# A nanobody against a YABBY C-terminal domain-containing protein

The target is a YABBY protein C-terminal domain-containing protein from Agaricomycetes.

Target sequence, possibly a single domain: MAPTTTTKAATQKPAKKTKSTGGGGRKKLTPFNKFMQTEMQRLKEDEPDLQHKERFKLATANWKHAPENPKKVA

Starting nanobody, numbered sequentially along the chain: QVQLVESGGGLVQAGGSLRLSCAASGFISSIFGTAWFRRAPGKEREFVAAIYRVRDITFYTDSVKGRFTISRDHAKNTVSLQMNSLRPEDTAVYYCATKGYGPRYSYWGQGTRVTVSA

The predicted pose of the binder on its target:
């Protein structure tokens, strides 16, 4: 069967891709990313007259005032 | 209970300008966004422009960009639509509408007619 010898090339491939996202189905989101994920879904339902890029612009404006934002502006 | 009163419609030649106004009264603290819609004869009502309470951010349908400007007067609770370089295809009844949260524009004005002659 294949030998168990480990090479340096094997370590470079899997570690960077799997480590950066955590695990499949589990999420570690920044407060901003969590807010944007929920807010973009809300705006898709609440703002049918806006295009996607316009909803994104509105969502980022809303983030600046969101209670979840540690640097929120009034 | 929000009441909306539009004004400023009329007859204007192509290339001309009109300024529409939408005065809001009643429970205005519930207003998250204000938009203008228009209905041309034989057509469905279409979105024209909107202004949102958050930072007065504005949006426009493509056919009016660069020609129309929506703005808000916070002291008078009035939203205006400055319409420049008017074209015959801008002929429509223009409606002001406000929304809180959700997709529905809950309050509508009676409409103001704009006619652009060639």
């Amino acid at each position: 069967m294949a030998p168990t010898t480990t090479t340096k090339a094997a370590t470079q491939k899997p570690a960077k891709k799997t480590k950066s996202t955590g695990g499949g189905g589990r999420k570690k989101l920044t407060p901003f990313n969590k807010f944007m994920q929920t807010e973009m879904q809300r705006l898709k339902e609440d703002e049918p007259d806006l295009q996607h890029k316009e909803r994104f612009k509105l969502a980022t404006a809303n983030w600046k005032h969101a209670p979840e934002n540690p640097k929120k502006v009034a | 209970q929000v009441q909306l009163v539009e004004s400023g419609g009329g007859l204007v030649q192509a290339g001309g300008s009109l300024r529409l106004s939408c005065a809001a009264s009643g429970f205005i603290s519930s207003i998250f966004g204000t938009a203008w819609f228009r209905r041309a004869p034989g057509k469905e009502r279409e979105f024209v422009a909107a202004i949102y309470r958050v930072r007065d951010i504005t949006f426009y349908t493509d056919s009016v960009k660069g020609r129309f400007t929506i703005s808000r007067d916070h002291a008078k609770n009035t939203v205006s639509l400055q319409m420049n370089s008017l074209r015959p295809e801008d002929t429509a009844v223009y409606y002001c509408a406000t929304k809180g949260y959700g997709p529905r524009y809950s309050y509508w004005g009676q409409g103001t007619r704009v006619t652009v002659s060639a």

All structures and effects on binding here are computed estimates, and none has been measured.

## Aromatic and aliphatic side chains of CDR1 and CDR2

In round 1, Y52W in the binder is expected to lower affinity for the target. Tyr52, in the CDR2 loop, hydrogen-bonds to the target's Glu47 and lies against Glu47, Leu50 and Leu58. With tryptophan, no reliable binding arrangement emerges, plausibly because the ring is larger and the hydroxyl is gone. The starting design remains the incumbent, the best so far and the basis for the next substitution.

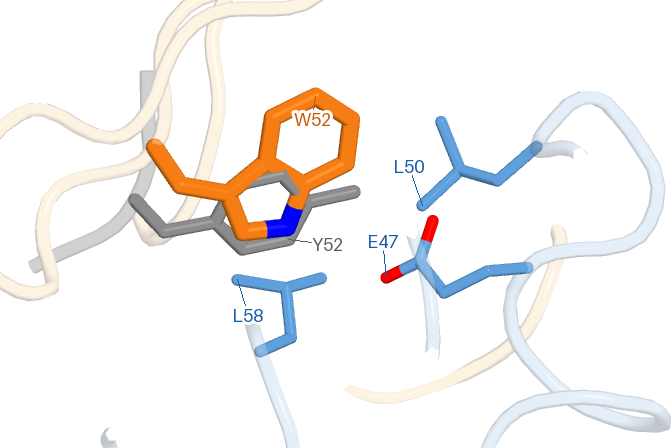
Y52W, with the old side chain in gray, the new one in orange and the target's Glu47, Leu50 and Leu58 in blue. The close-ups each come from a single predicted structure, whose polar contacts are dashed; the text counts only contacts that most of the models share.

For F32A in round 2, the predicted change in binding is essentially none. Neither phenylalanine nor alanine keeps a steady contact with the target from this CDR1 position, so removing the ring appears to cost little. The substitution is not carried forward.

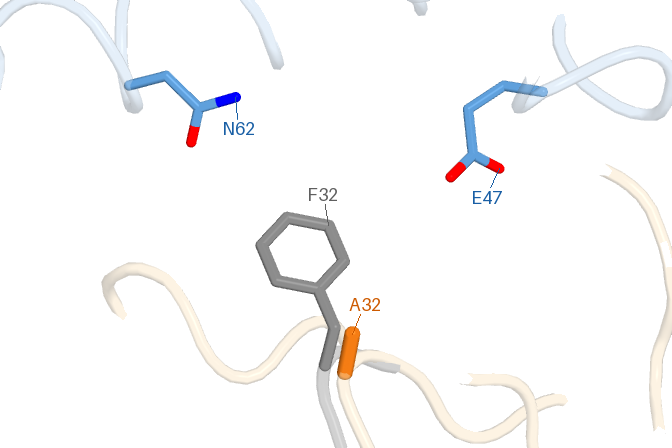
F32A, shown with the target's Glu47 and Asn62.

In the F59N variant of round 3, recognition of the target is predicted to be poorer. Phe59 in CDR2 rests against the target's Leu50, Glu54 and Lys57; even charged residues offer a ring some hydrocarbon to lean on. Small, polar asparagine probably cannot cover this surface, and the variant has no dependable placement.

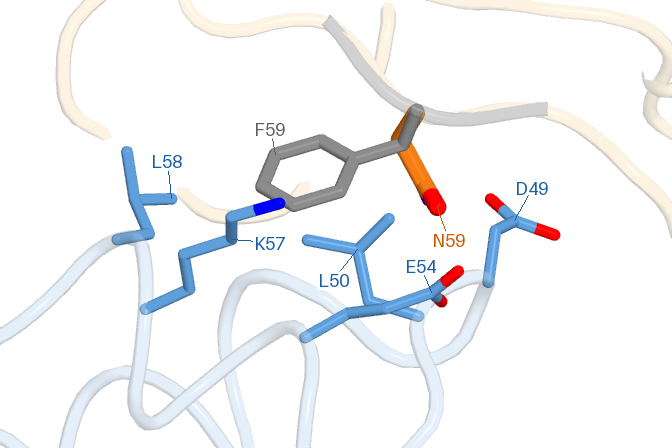
F59N laid onto the incumbent's pose, with the target's Asp49, Leu50, Glu54, Lys57 and Leu58.

Round 4 makes I57V, which is expected to lower affinity. The binder's Ile57, also in CDR2, touches the target's Leu58. Valine keeps the branched shape but is a carbon shorter, and the modelled complex becomes uncertain. The position may need the longer reach.

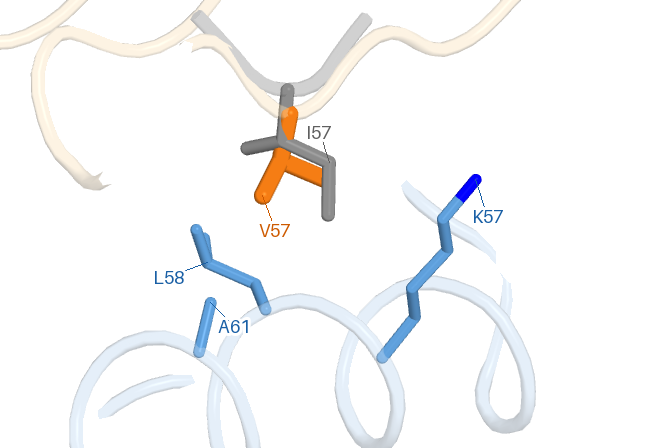
I57V beside the target's Lys57, Leu58 and Ala61.

For F59K in round 5, the computed change in binding is a decrease. The ring that meets the target's Leu50, Glu54 and Lys57 gives way to a flexible, positive chain, and no convincing pose results. Lysine could in principle pair with Glu54, but any such attraction seems not to replace the ring's packing.

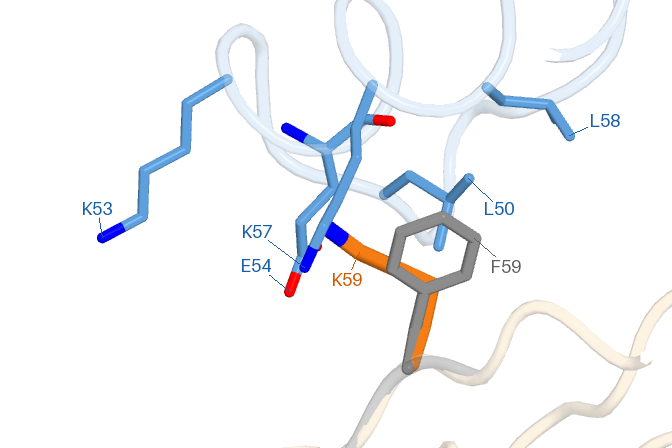
F59K laid onto the incumbent's pose, with the target's Leu50, Lys53, Glu54, Lys57 and Leu58.

In the F32Y variant of round 6, recognition is predicted to be better. Where Phe32 has no lasting contact, Tyr32 hydrogen-bonds to the target's Asn62. The side chains differ only by a hydroxyl, and removing the ring in round 2 changes little, so the ring's likely use is to hold that hydroxyl within reach of the target's amide. This variant becomes the incumbent.

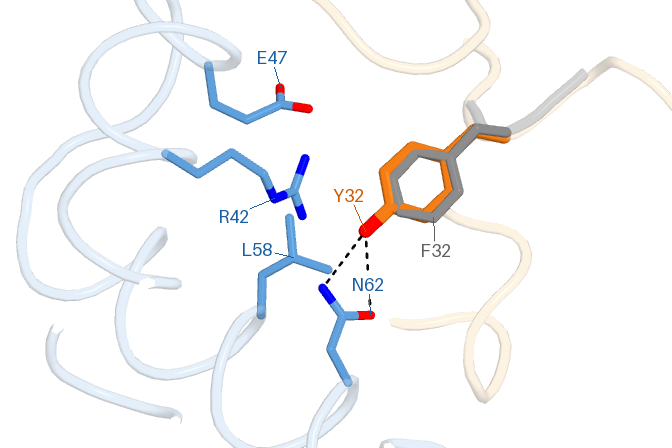
F32Y with the target's Arg42, Glu47, Leu58 and Asn62.

## CDR2 along the target's helical surface

In round 7, V54L is expected to lower affinity sharply. The incumbent's Val54 sits against the target's Ala61 and Asn62, whereas the leucine variant cannot be placed with confidence. Packing against an alanine brings a side chain close to the helix backbone, so there is probably little room for extra length.

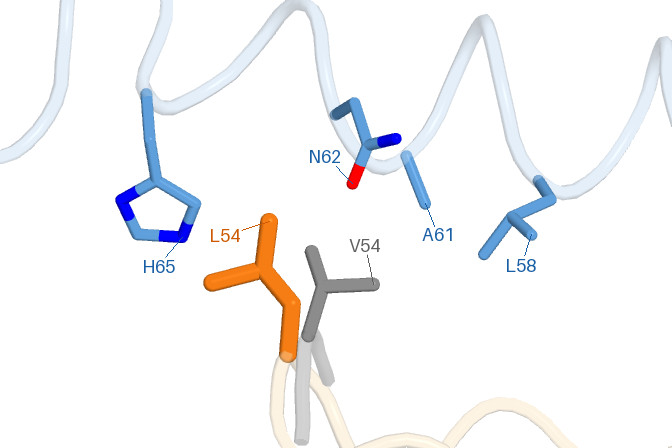
V54L laid onto the incumbent's pose, with the target's Leu58, Ala61, Asn62 and His65.

For I57Q in round 8, the predicted change is a large decrease in binding. The binder's Ile57 now contacts the target's Lys57 as well as Leu58, and with glutamine the complex is poorly defined. Glutamine has the length that valine lacks but ends in a polar amide, suggesting that hydrophobic character also matters here.

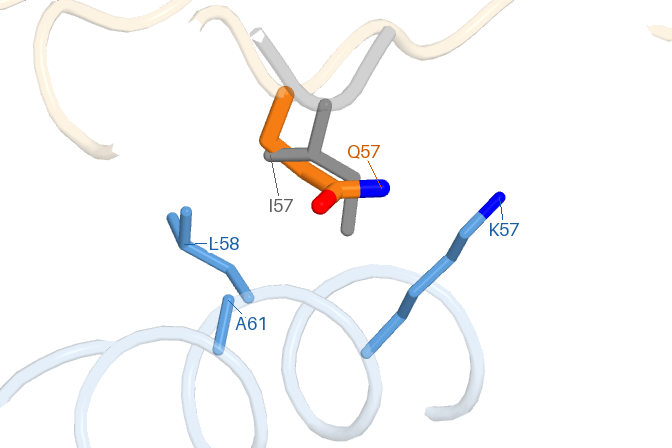
I57Q beside the target's Lys57, Leu58 and Ala61.

In the F59W variant of round 9, modelled recognition is far poorer. Phe59 in this incumbent lies among the target's Leu50, Glu54, Lys57 and Leu58, while the tryptophan variant finds no settled position. Being aromatic is apparently not enough, and the site may be too tight for a fused ring.

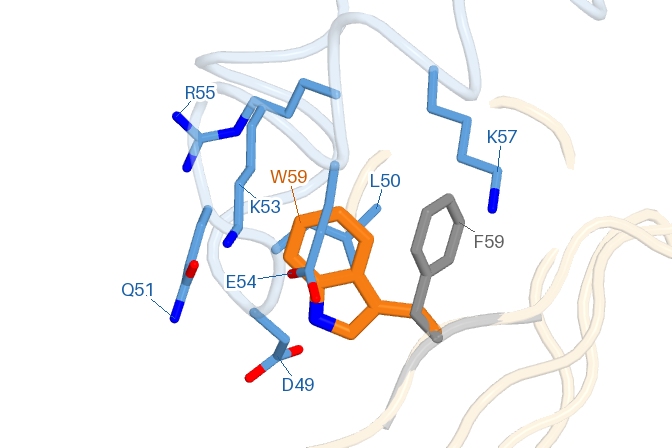
F59W laid onto the incumbent's pose, with the target's Asp49, Leu50, Gln51, Lys53, Glu54, Arg55 and Lys57.

## Around the target's Asp46, Glu47 and Asn62

Round 10 makes G102E in CDR3, which is expected to lower affinity. The backbone of Gly102 hydrogen-bonds to the target's Asp46. Glu102 holds no steady contact, and its neighbour Pro103 loses its packing against the target's Pro48. A negative charge brought toward the acidic Asp46 and Glu47 may push the loop away.

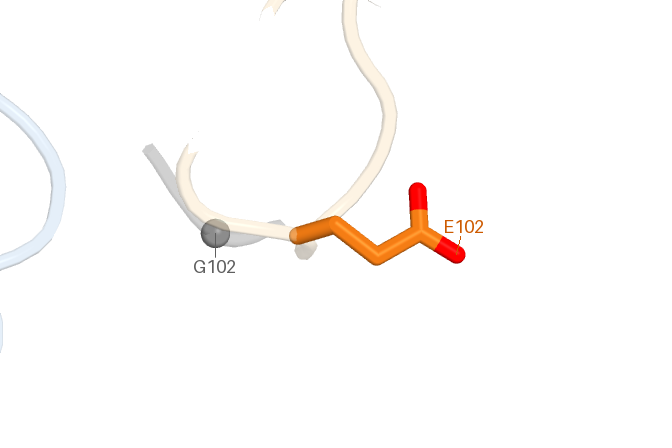
G102E, with the incumbent laid onto the new pose and no target residue near enough to draw.

For Y32T in round 11, the computed change in binding is a decrease. Tyr32 hydrogen-bonds to the target's Asn62, but the threonine variant's pose is too uncertain to assign contacts. Threonine also has a hydroxyl, though presumably too near the backbone to span the same gap. Tyr32 stays.

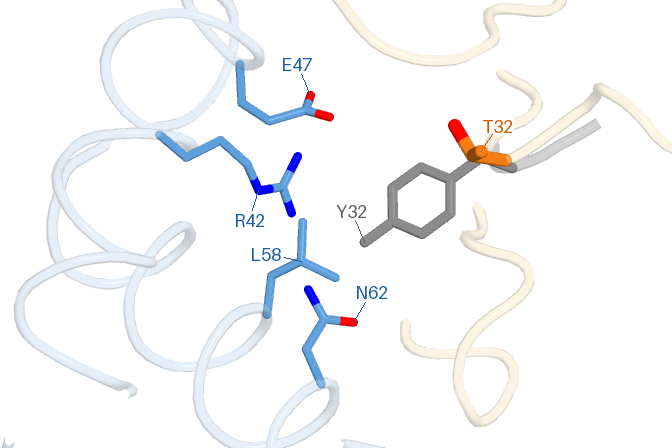
Y32T with the target's Arg42, Glu47, Leu58 and Asn62.

In the V54W variant of round 12, recognition is predicted to be poorer. Valine's fit against the target's Ala61 and Asn62 gives way to an ill-defined complex. Crowding is again a reasonable inference, although size alone cannot explain why the smaller leucine fares worse.

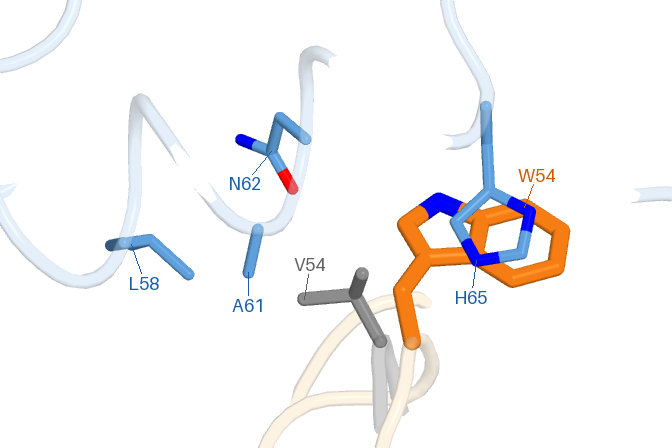
V54W beside the target's Leu58, Ala61, Asn62 and His65.

In round 13, Y52H is expected to lower affinity greatly. Tyr52 combines a hydrogen bond to the target's Glu47 with packing that extends over Leu50 and Leu58, and histidine yields no trustworthy pose. Since both a smaller and a larger ring do worse, tyrosine's particular size and terminal hydroxyl seem suited to this partly polar, partly greasy spot.

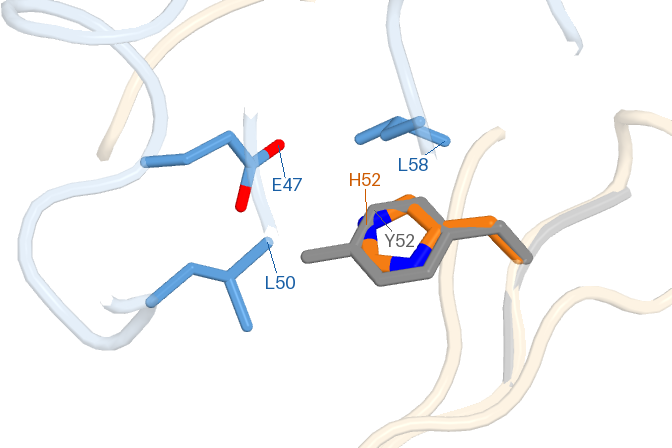
Y52H laid onto the incumbent's pose, with the target's Glu47, Leu50 and Leu58.

## The target's helix from Glu54 to His65

For I57L in round 14, the predicted change in binding is an increase. The binder's Ile57 touches the target's Lys57 and Leu58, while Leu57 touches only Leu58, so the contacts do not explain the gain. Leucine has the same size and greasiness but branches farther from the backbone, which may ease the fit. Leu57 joins Tyr32 in the incumbent.

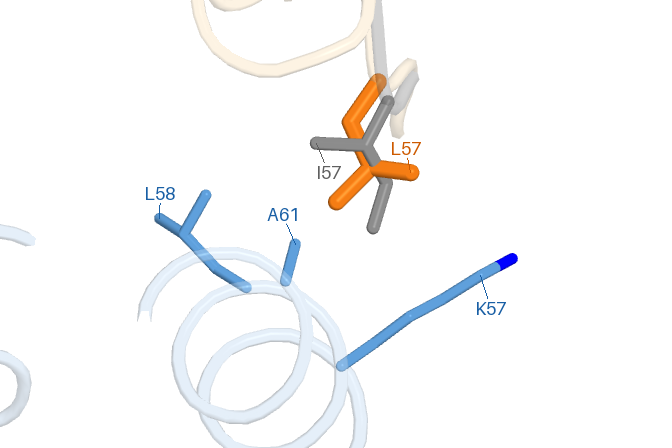
I57L beside the target's Lys57, Leu58 and Ala61.

Round 15 repeats F59N on the new incumbent, and modelled recognition is far poorer. Phe59 again lies against the target's Leu50, Glu54 and Lys57, and asparagine again leaves the binder without a reliable placement. The gains at binder positions 32 and 57 do not appear to make this ring dispensable.

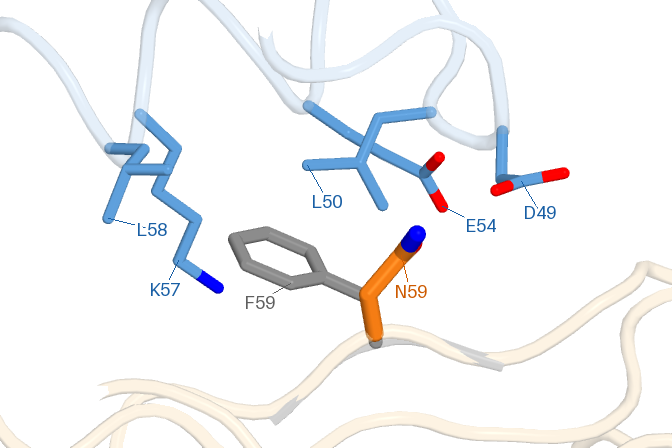
F59N laid onto the incumbent's pose, with the target's Asp49, Leu50, Glu54, Lys57 and Leu58.

In round 16, R55E in CDR2 is expected to raise affinity. The binder's Arg55 holds a positive charge close to the target's Lys64, which is also positive. Glu55 instead forms a salt bridge with Lys64 and a hydrogen bond to the target's His65. Relief of the repulsion and the new bonds probably both help, though this substitution cannot separate them. Glu55 is carried forward.

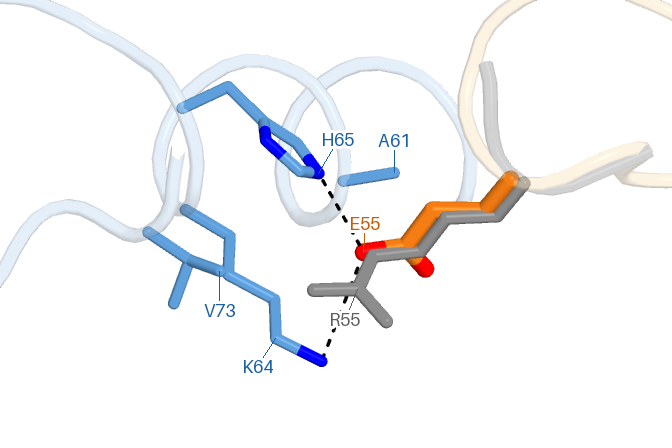
R55E with the target's Ala61, Lys64, His65 and Val73.

## The CDR3 loop

For G102H in round 17, the predicted change in binding is about none. In this incumbent Gly102 only grazes the target's Asp46, and His102 makes no steady contact. Elsewhere the binder's Phe59 gains contact with the target's Leu58, without evident benefit. Tolerance of histidine suggests that glutamate's problem is charge more than bulk, although the two are tried on different incumbents. Gly102 stays.

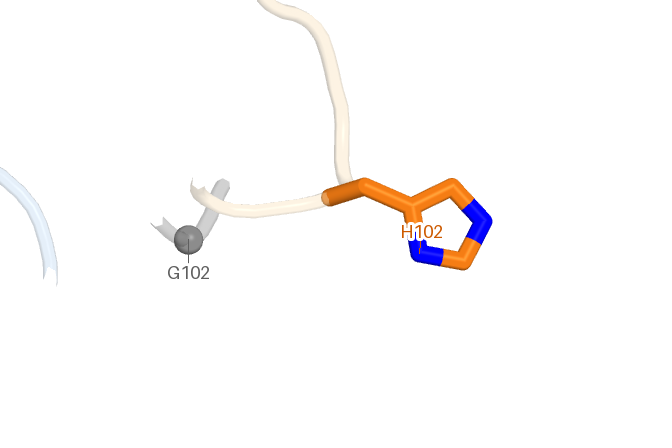
G102H, with the incumbent laid onto the new pose and no target residue near enough to draw.

## The interface as a whole

The best design is the incumbent from round 16, carrying F32Y, R55E and I57L. It is predicted to bind far better than the start, with moderate confidence in the modelled interface.

Its sequence: QVQLVESGGGLVQAGGSLRLSCAASGFISSIYGTAWFRRAPGKEREFVAAIYRVEDLTFYTDSVKGRFTISRDHAKNTVSLQMNSLRPEDTAVYYCATKGYGPRYSYWGQGTRVTVSA

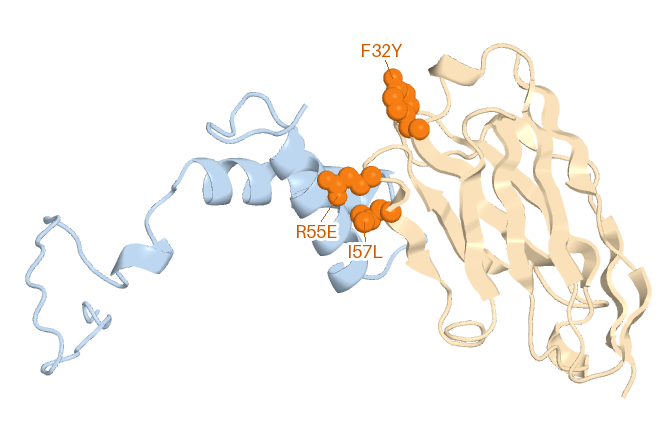
The whole final complex, with the target in pale blue, the binder in pale orange and the side chains from F32Y, R55E and I57L as orange spheres.

The predictions favor a closely fitted CDR2 over the target's Leu50, Leu58 and Ala61. In the binder, that means tyrosine at 52 to pack and reach the target's Glu47, compact valine at 54, phenylalanine at 59, and leucine at 57, which in the final complex touches the target's Leu58 and Ala61.

Around that core, they favor an acidic residue at binder position 55, facing the target's Lys64 and His65. They also favor tyrosine at 32, although its hydrogen bond to the target's Asn62 is not a steady feature of the final complex.

Other contacts are present but untested by substitution. In CDR3, Lys99 bonds to the backbone of the target's Asp46 and forms a salt bridge with Glu47, while Pro103 rests on the target's Asp46 and Pro48. The framework's Phe37 and Phe47 meet the target's Asp49, and its Lys65 remains near the target's Lys53, a possible repulsion.

On the binder, the predictions argue against extra bulk at 54, shorter or polar side chains at 57, and exchanging the rings at 52 and 59. They also disfavor like charges, whether glutamate at 102 toward the target's acidic patch or arginine at 55 beside the target's Lys64.